Design review of a minibinder against a Haloarcula salina PRC-barrel domain containing protein

Target sequence: MGETPLRLSAMSTAQITDDDVGKTVVAEDGTEIGIVSGYRYGTAYVDPDPGLTTKLKTKLGWEDTDDDDGYPLQQEAVDTVTDDEIRLHSNL

Starting binder, 65 residues: MISKKEKNQVAIFIKNAYKENGLKKLSIKEVQQMLKNYSDDDWEKLIKIKESGDDKAVLEFLKSK

In silico complex, binder last:
Amino acid sequence: MGETPLRLSAMSTAQITDDDVGKTVVAEDGTEIGIVSGYRYGTAYVDPDPGLTTKLKTKLGWEDTDDDDGYPLQQEAVDTVTDDEIRLHSNL
Amino acid sequence: MISKKEKNQVAIFIKNAYKENGLKKLSIKEVQQMLKNYSDDDWEKLIKIKESGDDKAVLEFLKSK
């Protein structure tokens, strides 16, 4: 019985896992957002590119109060996951 | 052959090693710049140290360069 393939949701192209640590996060226009620096409690965390504008951080839901553990990346923001990149939706 | 993803994982490890040892705070970009001219042999050694999880070993390796 122990066949719950849905438990492998990490195999979906939109699902981020700890295997994605090290991938570059990019906006649809190619702007480098940051790098996935960790995966904790089912959530990927991003070490932001130092050059990110405040406007873009606000669109991502990232406040300027934290620069030690990275910022959580919402699954809803993820459009495409490739071998080297996580591409975000254009409305972000 | 070390992928971009693996290079970034090494950079993350080094940034965390600095943080955990009370050293200066580095961005991932700053660590990438530190490693810019490392040889393939240097990268193989870095990957092994990262896999071991030995923060002090990576700091000593960087000092030797």

The site on this PRC-barrel protein combined uncharged strand residues, notably Gly22, Ile35 and Ser37, with many acidic side chains. From binder helix 1, Lys5, Asn8 and Gln9 hydrogen bonded to the target backbone at Asp19, Gly22 and Val21 respectively, and Ile12 rested against target Ser37. From helix 2, Ile28 lay against target Ile35 and Asp47, while Lys29 formed salt bridges with target Glu32 and Asp49. Binder Lys19 and Lys25 paired with target loop residues Asp69 and Asp67.

All structures and binding outcomes here were estimated by computation, and none was measured. Each step mutated the parent, meaning the best binder up to that point.

Step 1. K5R+K15M+K25V+K29V likely made the binder looser than the parent. Arg5 kept the backbone hydrogen bond to target Asp19 but lost the salt bridge to it, and Met15 made no lasting contact. Val25, in a loop, gave up the pairing with target Asp67, while Val29 traded those with Glu32 and Asp49 for contact with Pro50. Removing charge pairs from an acidic site plausibly outweighed the extra contacts made by binder Ile28, though no single mutation could be blamed.

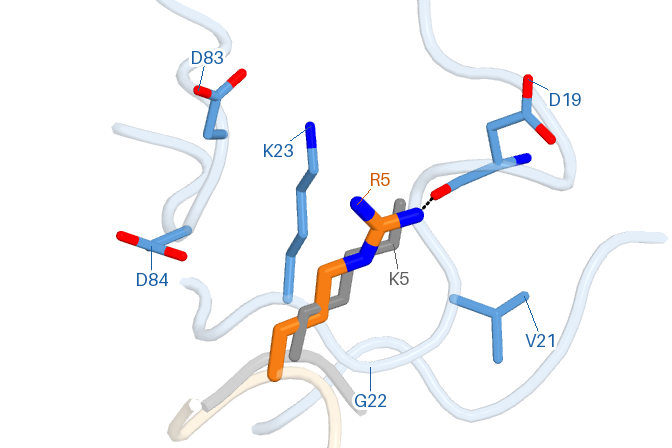
K5R beside target Asp19, Gly22 and Lys23, with the old side chain in gray, the new one in orange and target residues in blue. These views use one predicted model apiece and draw its polar contacts as dashes; the text goes by what most predictions agree on, which may be fewer bonds.

Step 2. Computed against the parent, K50R was flat for binding and was not kept. Neither lysine nor arginine at this helix 3 position engaged the target, and the charge was conserved. Binder Lys29 lost its salt bridge to target Asp49, at no apparent cost.

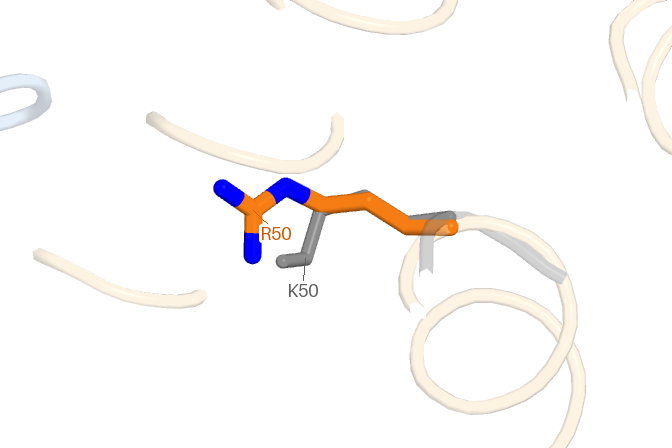
K50R, with no target residue near enough to be drawn.

Step 3. As a result of K5W+Q9W+I28H+K29F, predicted affinity decreased sharply. The variant could not be placed reliably on the target, so its contacts were unknown. Bulky rings had replaced two backbone-bonding residues on helix 1, along with the packing isoleucine and salt-bridging lysine of helix 2. Crowding or lost polar contacts could each have contributed.

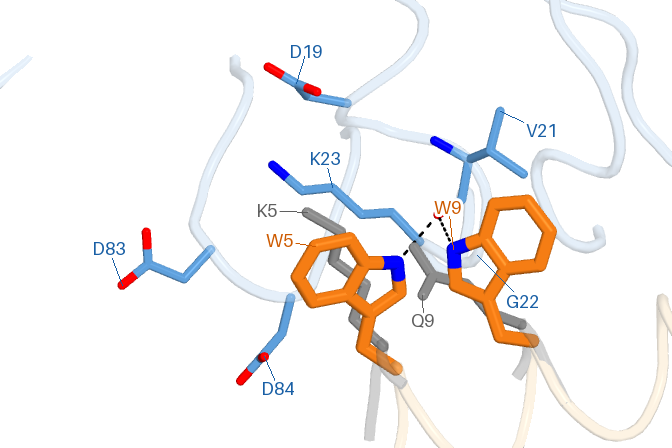
K5W+Q9W near target Asp19, Val21, Gly22 and Lys23.

Step 4. In the modelled complex, K29Y was an affinity-enhancing change, and the variant became the parent. The helix 2 lysine had paired with target Glu32 and Asp49, whereas tyrosine lay against Ile35, Asp49 and Pro50. Covering the nonpolar isoleucine and proline with a broad ring was apparently worth more than those salt bridges. Binder Lys15 also gained a hydrogen bond to the backbone of target Asp68, and binder Ile28 reached target Ser37.

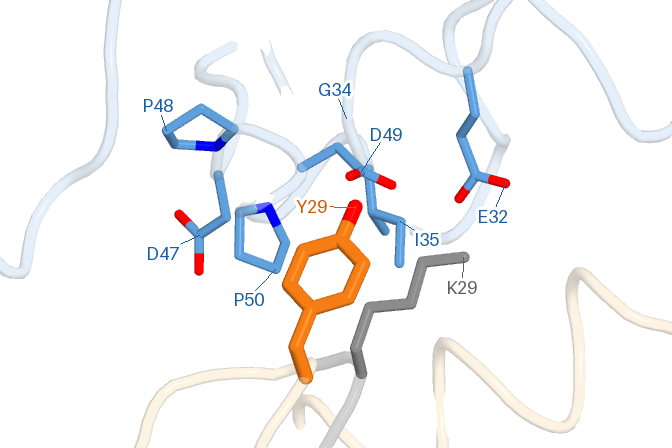
K29Y among target Glu32, Ile35, Asp49 and Pro50.

Step 5. I28F likely made the binder much looser than its new parent. Phenylalanine on helix 2 still met target Ile35 and Asp47 but lost the isoleucine's contact with Ser37. That small difference hardly explained so large a drop, although a rigid ring may have fitted poorly where a compact, branched side chain had sat.

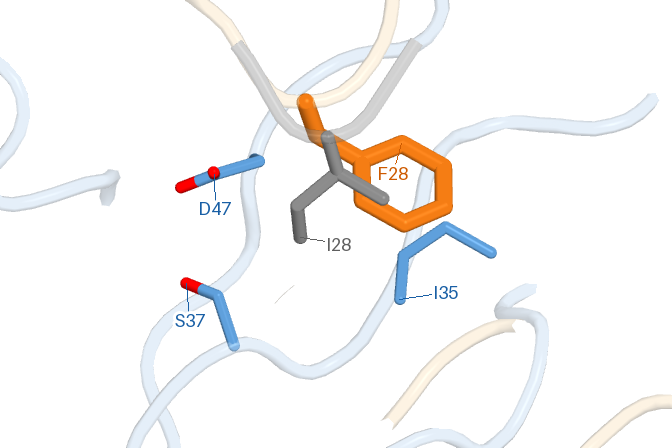
I28F beside target Ile35, Ser37 and Asp47.

Step 6. K50R, now computed against the Tyr29 parent, was again flat for binding. The helix 3 side chain remained out of steady contact with the target, and the lysine stayed.

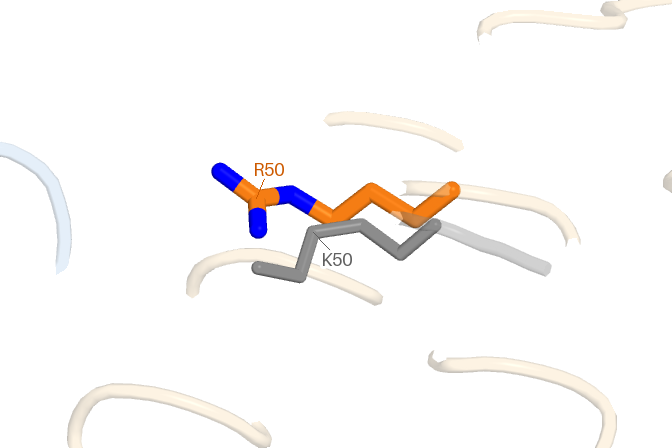
K50R, with no target residue within drawing range.

Step 7. With K4R+K25L+I28A+Y29V, predicted affinity fell steeply. Arg4 on helix 1 gained a hydrogen bond to target Thr24 and a salt bridge to Glu32, but the other mutations reduced packing. Leu25 only grazed target Asp68. Ala28 lost target Ile35 and Ser37, though its backbone bonded to Asp47, and Val29 kept target Ile35 and Pro50 but lost Asp49. Shrinking both helix 2 residues together was a plausible cause, but was not isolated.

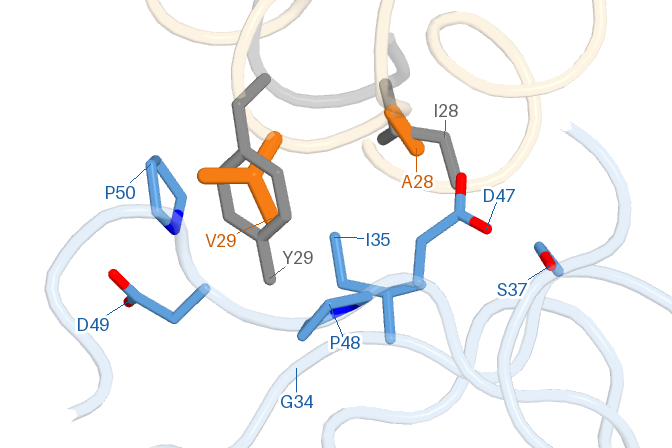
I28A+Y29V near target Ile35, Ser37, Asp47, Asp49 and Pro50.

Step 8. K4L was modelled as an affinity-neutral change and was not carried forward. Lys4 on helix 1 had only brushed target Thr24 and Glu32, and leucine was similarly marginal against Gly22 and Thr24. There seemed to be little to lose, and the added hydrophobic surface found no firm partner.

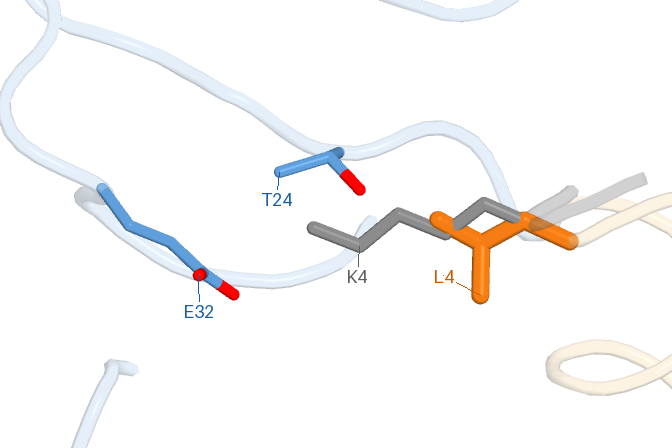
K4L beside target Thr24 and Glu32.

Step 9. Q9K likely made the binder neither tighter nor looser, and the parent stood. The helix 1 glutamine had hydrogen bonded to the backbone of target Val21, while lysine merely skimmed Val21 and Gly22. Either that bond mattered little or the extra positive charge near an acidic target offset its loss.

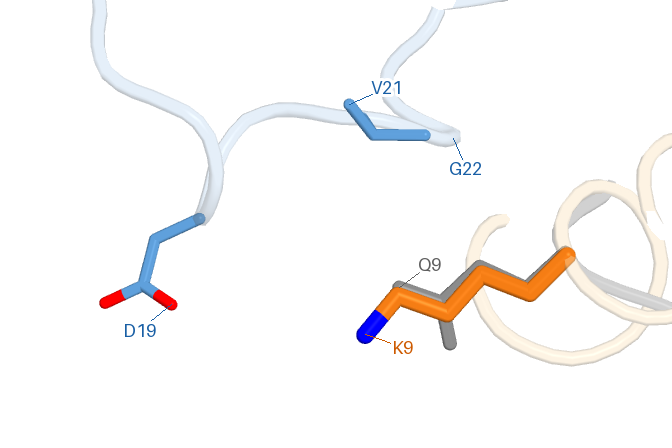
Q9K near target Asp19, Val21 and Gly22.

Step 10. Computed against the parent, I28T+V31A+Q32L+L35M was positive for binding, and all four helix 2 mutations were carried forward. Thr28 stayed against target Ile35 and Asp47, gave up Ser37 and added a hydrogen bond to Asp47. Threonine branches like isoleucine but carries a hydroxyl, which plausibly suited this partly nonpolar, partly acidic spot. Leu32, like the glutamine before it, only grazed target Ile35, and positions 31 and 35 of the binder made no lasting contact. Elsewhere, binder Asn8 gained a hydrogen bond to target Thr24, Tyr29 spread onto target Glu32 and Gly34, and Lys15 lost its bond to target Asp68. The gain belonged to the set, since none of the four was tried alone.

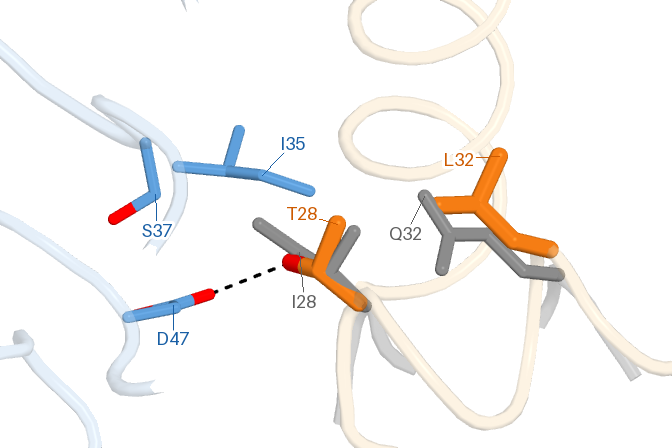
I28T+Q32L beside target Ile35, Ser37 and Asp47.

Step 11. As a result of N8D+I12T+T28A+Y29R, expected affinity decreased greatly. No dependable bound arrangement emerged, leaving only the parent's contacts to reason from. Asp8 put a negative charge in place of the amide that had bonded to target Gly22 and Thr24, and Thr12 shortened the side chain facing target Ser37. Ala28 lacked the hydroxyl for target Asp47, and Arg29 lacked the ring that had covered target Ile35 and Pro50. Any of these could have mattered.

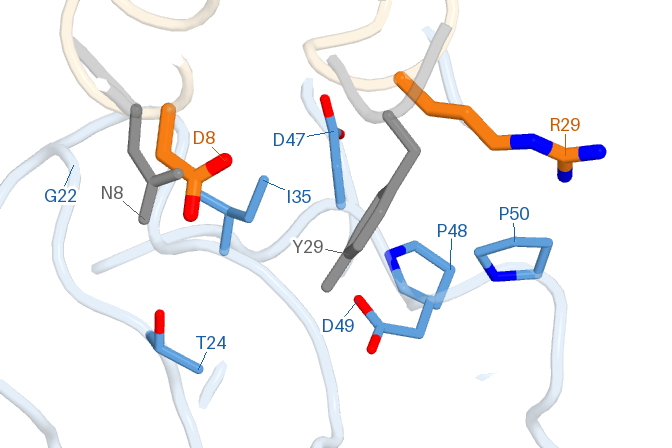
N8D+Y29R with target Gly22, Thr24, Ile35, Asp49 and Pro50.

Step 12. In the modelled complex, N21Y+T28I+Y29K+L59I was an affinity-reducing change. Tyr21 on helix 1 and Ile59 on helix 4 did not engage the target. Ile28 regained target Ser37 and bonded to Asp47 through its backbone, while Lys29 offered only a salt bridge to target Asp49 in place of the tyrosine's wide footprint. Binder Asn8 lost its bond to target Thr24, and binder Lys15 a salt bridge to target Asp47. Losing the ring seemed the likeliest cause.

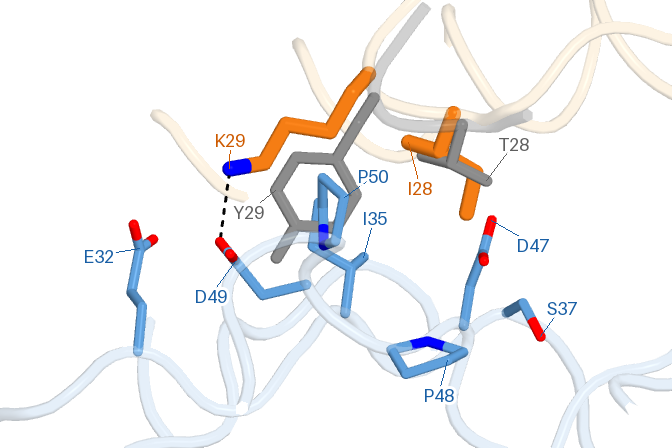
T28I+Y29K among target Ile35, Ser37, Asp47, Asp49 and Pro50.

Step 13. Y29K alone likely made the binder looser than the parent. Tyrosine had hydrogen bonded to target Glu32 and lain across Glu32, Gly34, Ile35, Pro48, Asp49 and Pro50. Lysine restored the salt bridges to Glu32 and Asp49 and still touched Ile35 and Pro50, but covered less of the patch. This reversal of step 4 supported the view that broad packing counted for more here than charge pairing.

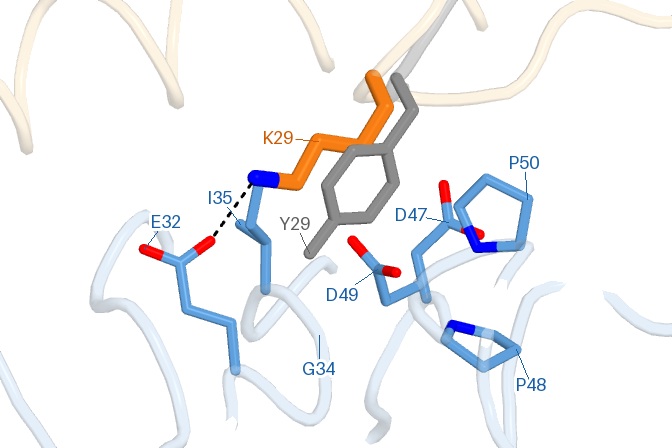
Y29K near target Glu32, Gly34, Ile35, Pro48, Asp49 and Pro50.

Step 14. The computed outcome of Q9F against the parent was negative for binding. Phenylalanine on helix 1 leaned on target Val21 but could not hydrogen bond to its backbone. Since lysine had lost the same bond without penalty in an earlier parent, the ring's bulk or nonpolar character was a better explanation than the missing bond alone.

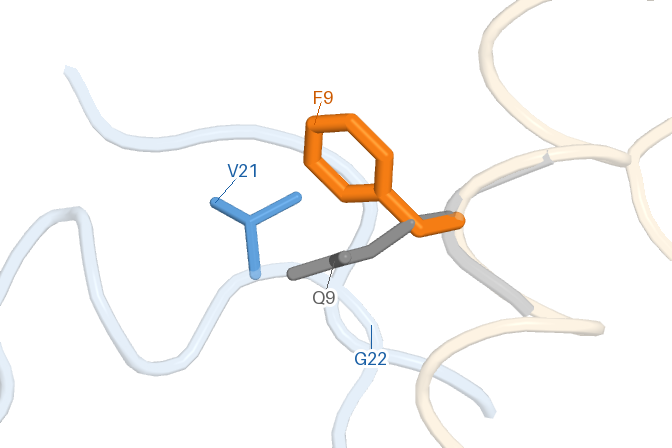
Q9F beside target Val21 and Gly22.

Step 15. With A57G, predicted affinity held, and the parent was retained. This helix 4 position had no steady contact with the target in either form. Glycine tends to weaken helices, but no such cost showed in the binding estimate.

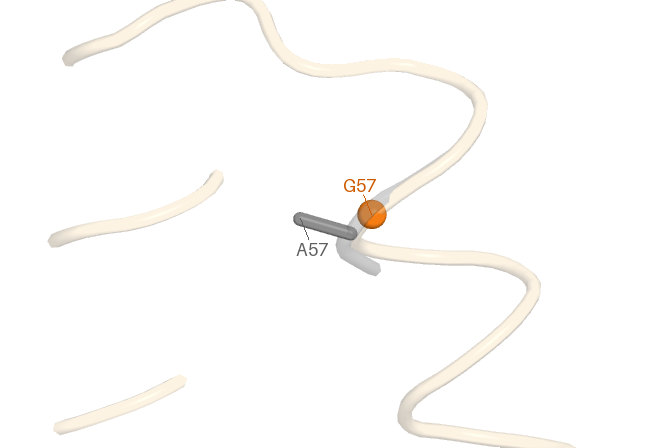
A57G, with no target residue close enough to appear.

Step 16. K45E was an affinity-neutral change in the modelled complex and was not adopted. Neither side chain at this helix 3 position engaged the target, which probably explained why a charge reversal was tolerated against so acidic a partner.

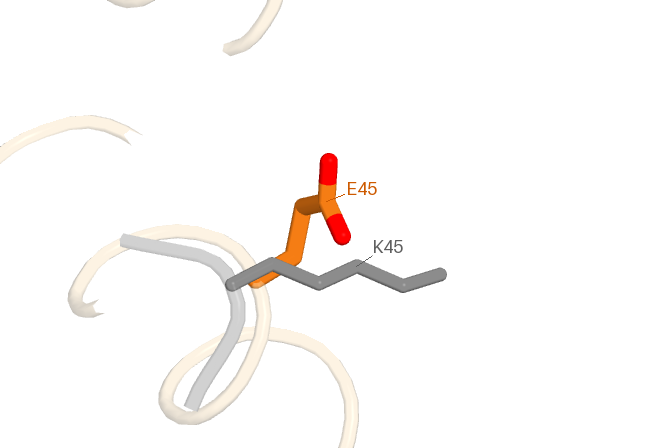
K45E, with no target residue near enough to show.

Step 17. N8L likely made the binder far looser than the parent, and the variant had no reliable placement on the target. Asn8 on helix 1 had nestled against target Gly22 and Ile35 while hydrogen bonding to the Gly22 backbone and to Thr24. Leucine is similar in size, but its side chain can make neither bond, which suggested that the amide helped fix the helix in position.

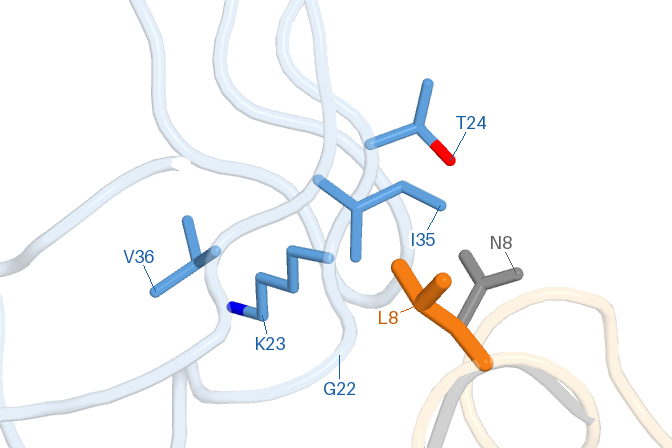
N8L, laid onto the parent's pose, with target Gly22, Lys23, Thr24, Ile35 and Val36.

Step 18. Computed against the parent, I12L was flat for binding and was not kept. Both isomers at this helix 1 position rested on target Ser37, so the exact branching seemed unimportant. Binder Lys4 gained packing against target Thr24, while binder Thr28 lost its contact with target Ile35.

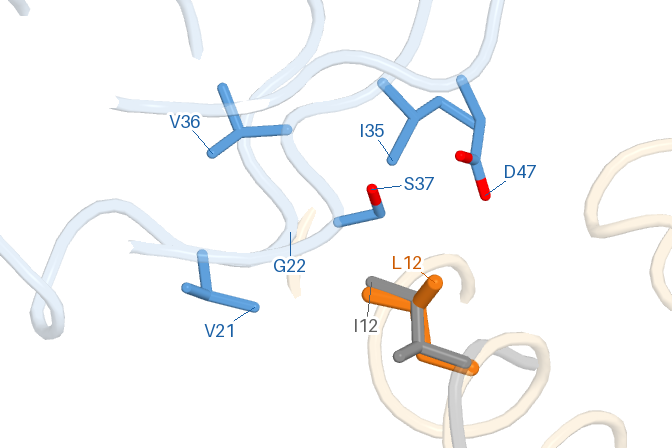
I12L near target Val21, Ile35, Ser37 and Asp47.

The best design was the one from step 10, carrying I28T+K29Y+V31A+Q32L+L35M relative to the start. It was predicted to bind better than the starting binder, and its interface was modelled with confidence.

Final sequence: MISKKEKNQVAIFIKNAYKENGLKKLSTYEALQMMKNYSDDDWEKLIKIKESGDDKAVLEFLKSK

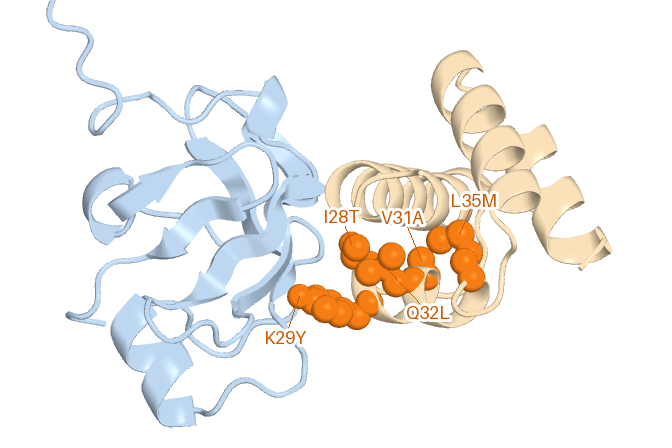
The whole final complex, with the target in pale blue, the binder in pale orange and side chains that differ from the start as orange spheres.

The predictions favored an interface carried by binder positions 8, 28 and 29, all gathered around target Ile35. Position 8 called for a small amide that bonded to target Gly22 and Thr24. Position 28 suited a compact, branched side chain, with threonine adding a hydrogen bond to target Asp47, although its advantage over isoleucine was never isolated. Position 29 did best with tyrosine spread over target Glu32, Gly34, Ile35 and Pro48 through Pro50. In support, binder Lys5 and Gln9 bonded to the target backbone, isoleucine or leucine at 12 covered target Ser37, and binder Lys4, Lys15 and Lys25 paired with target Glu32, Asp47 and Asp68.

The predictions disfavored leucine at 8, phenylalanine at 9 or 28, and lysine at 29 despite the nearby acids. Combinations that removed several interface lysines or shrank 28 and 29 together also fared poorly, while the single mutations on helices 3 and 4, away from the interface, offered no predicted gain.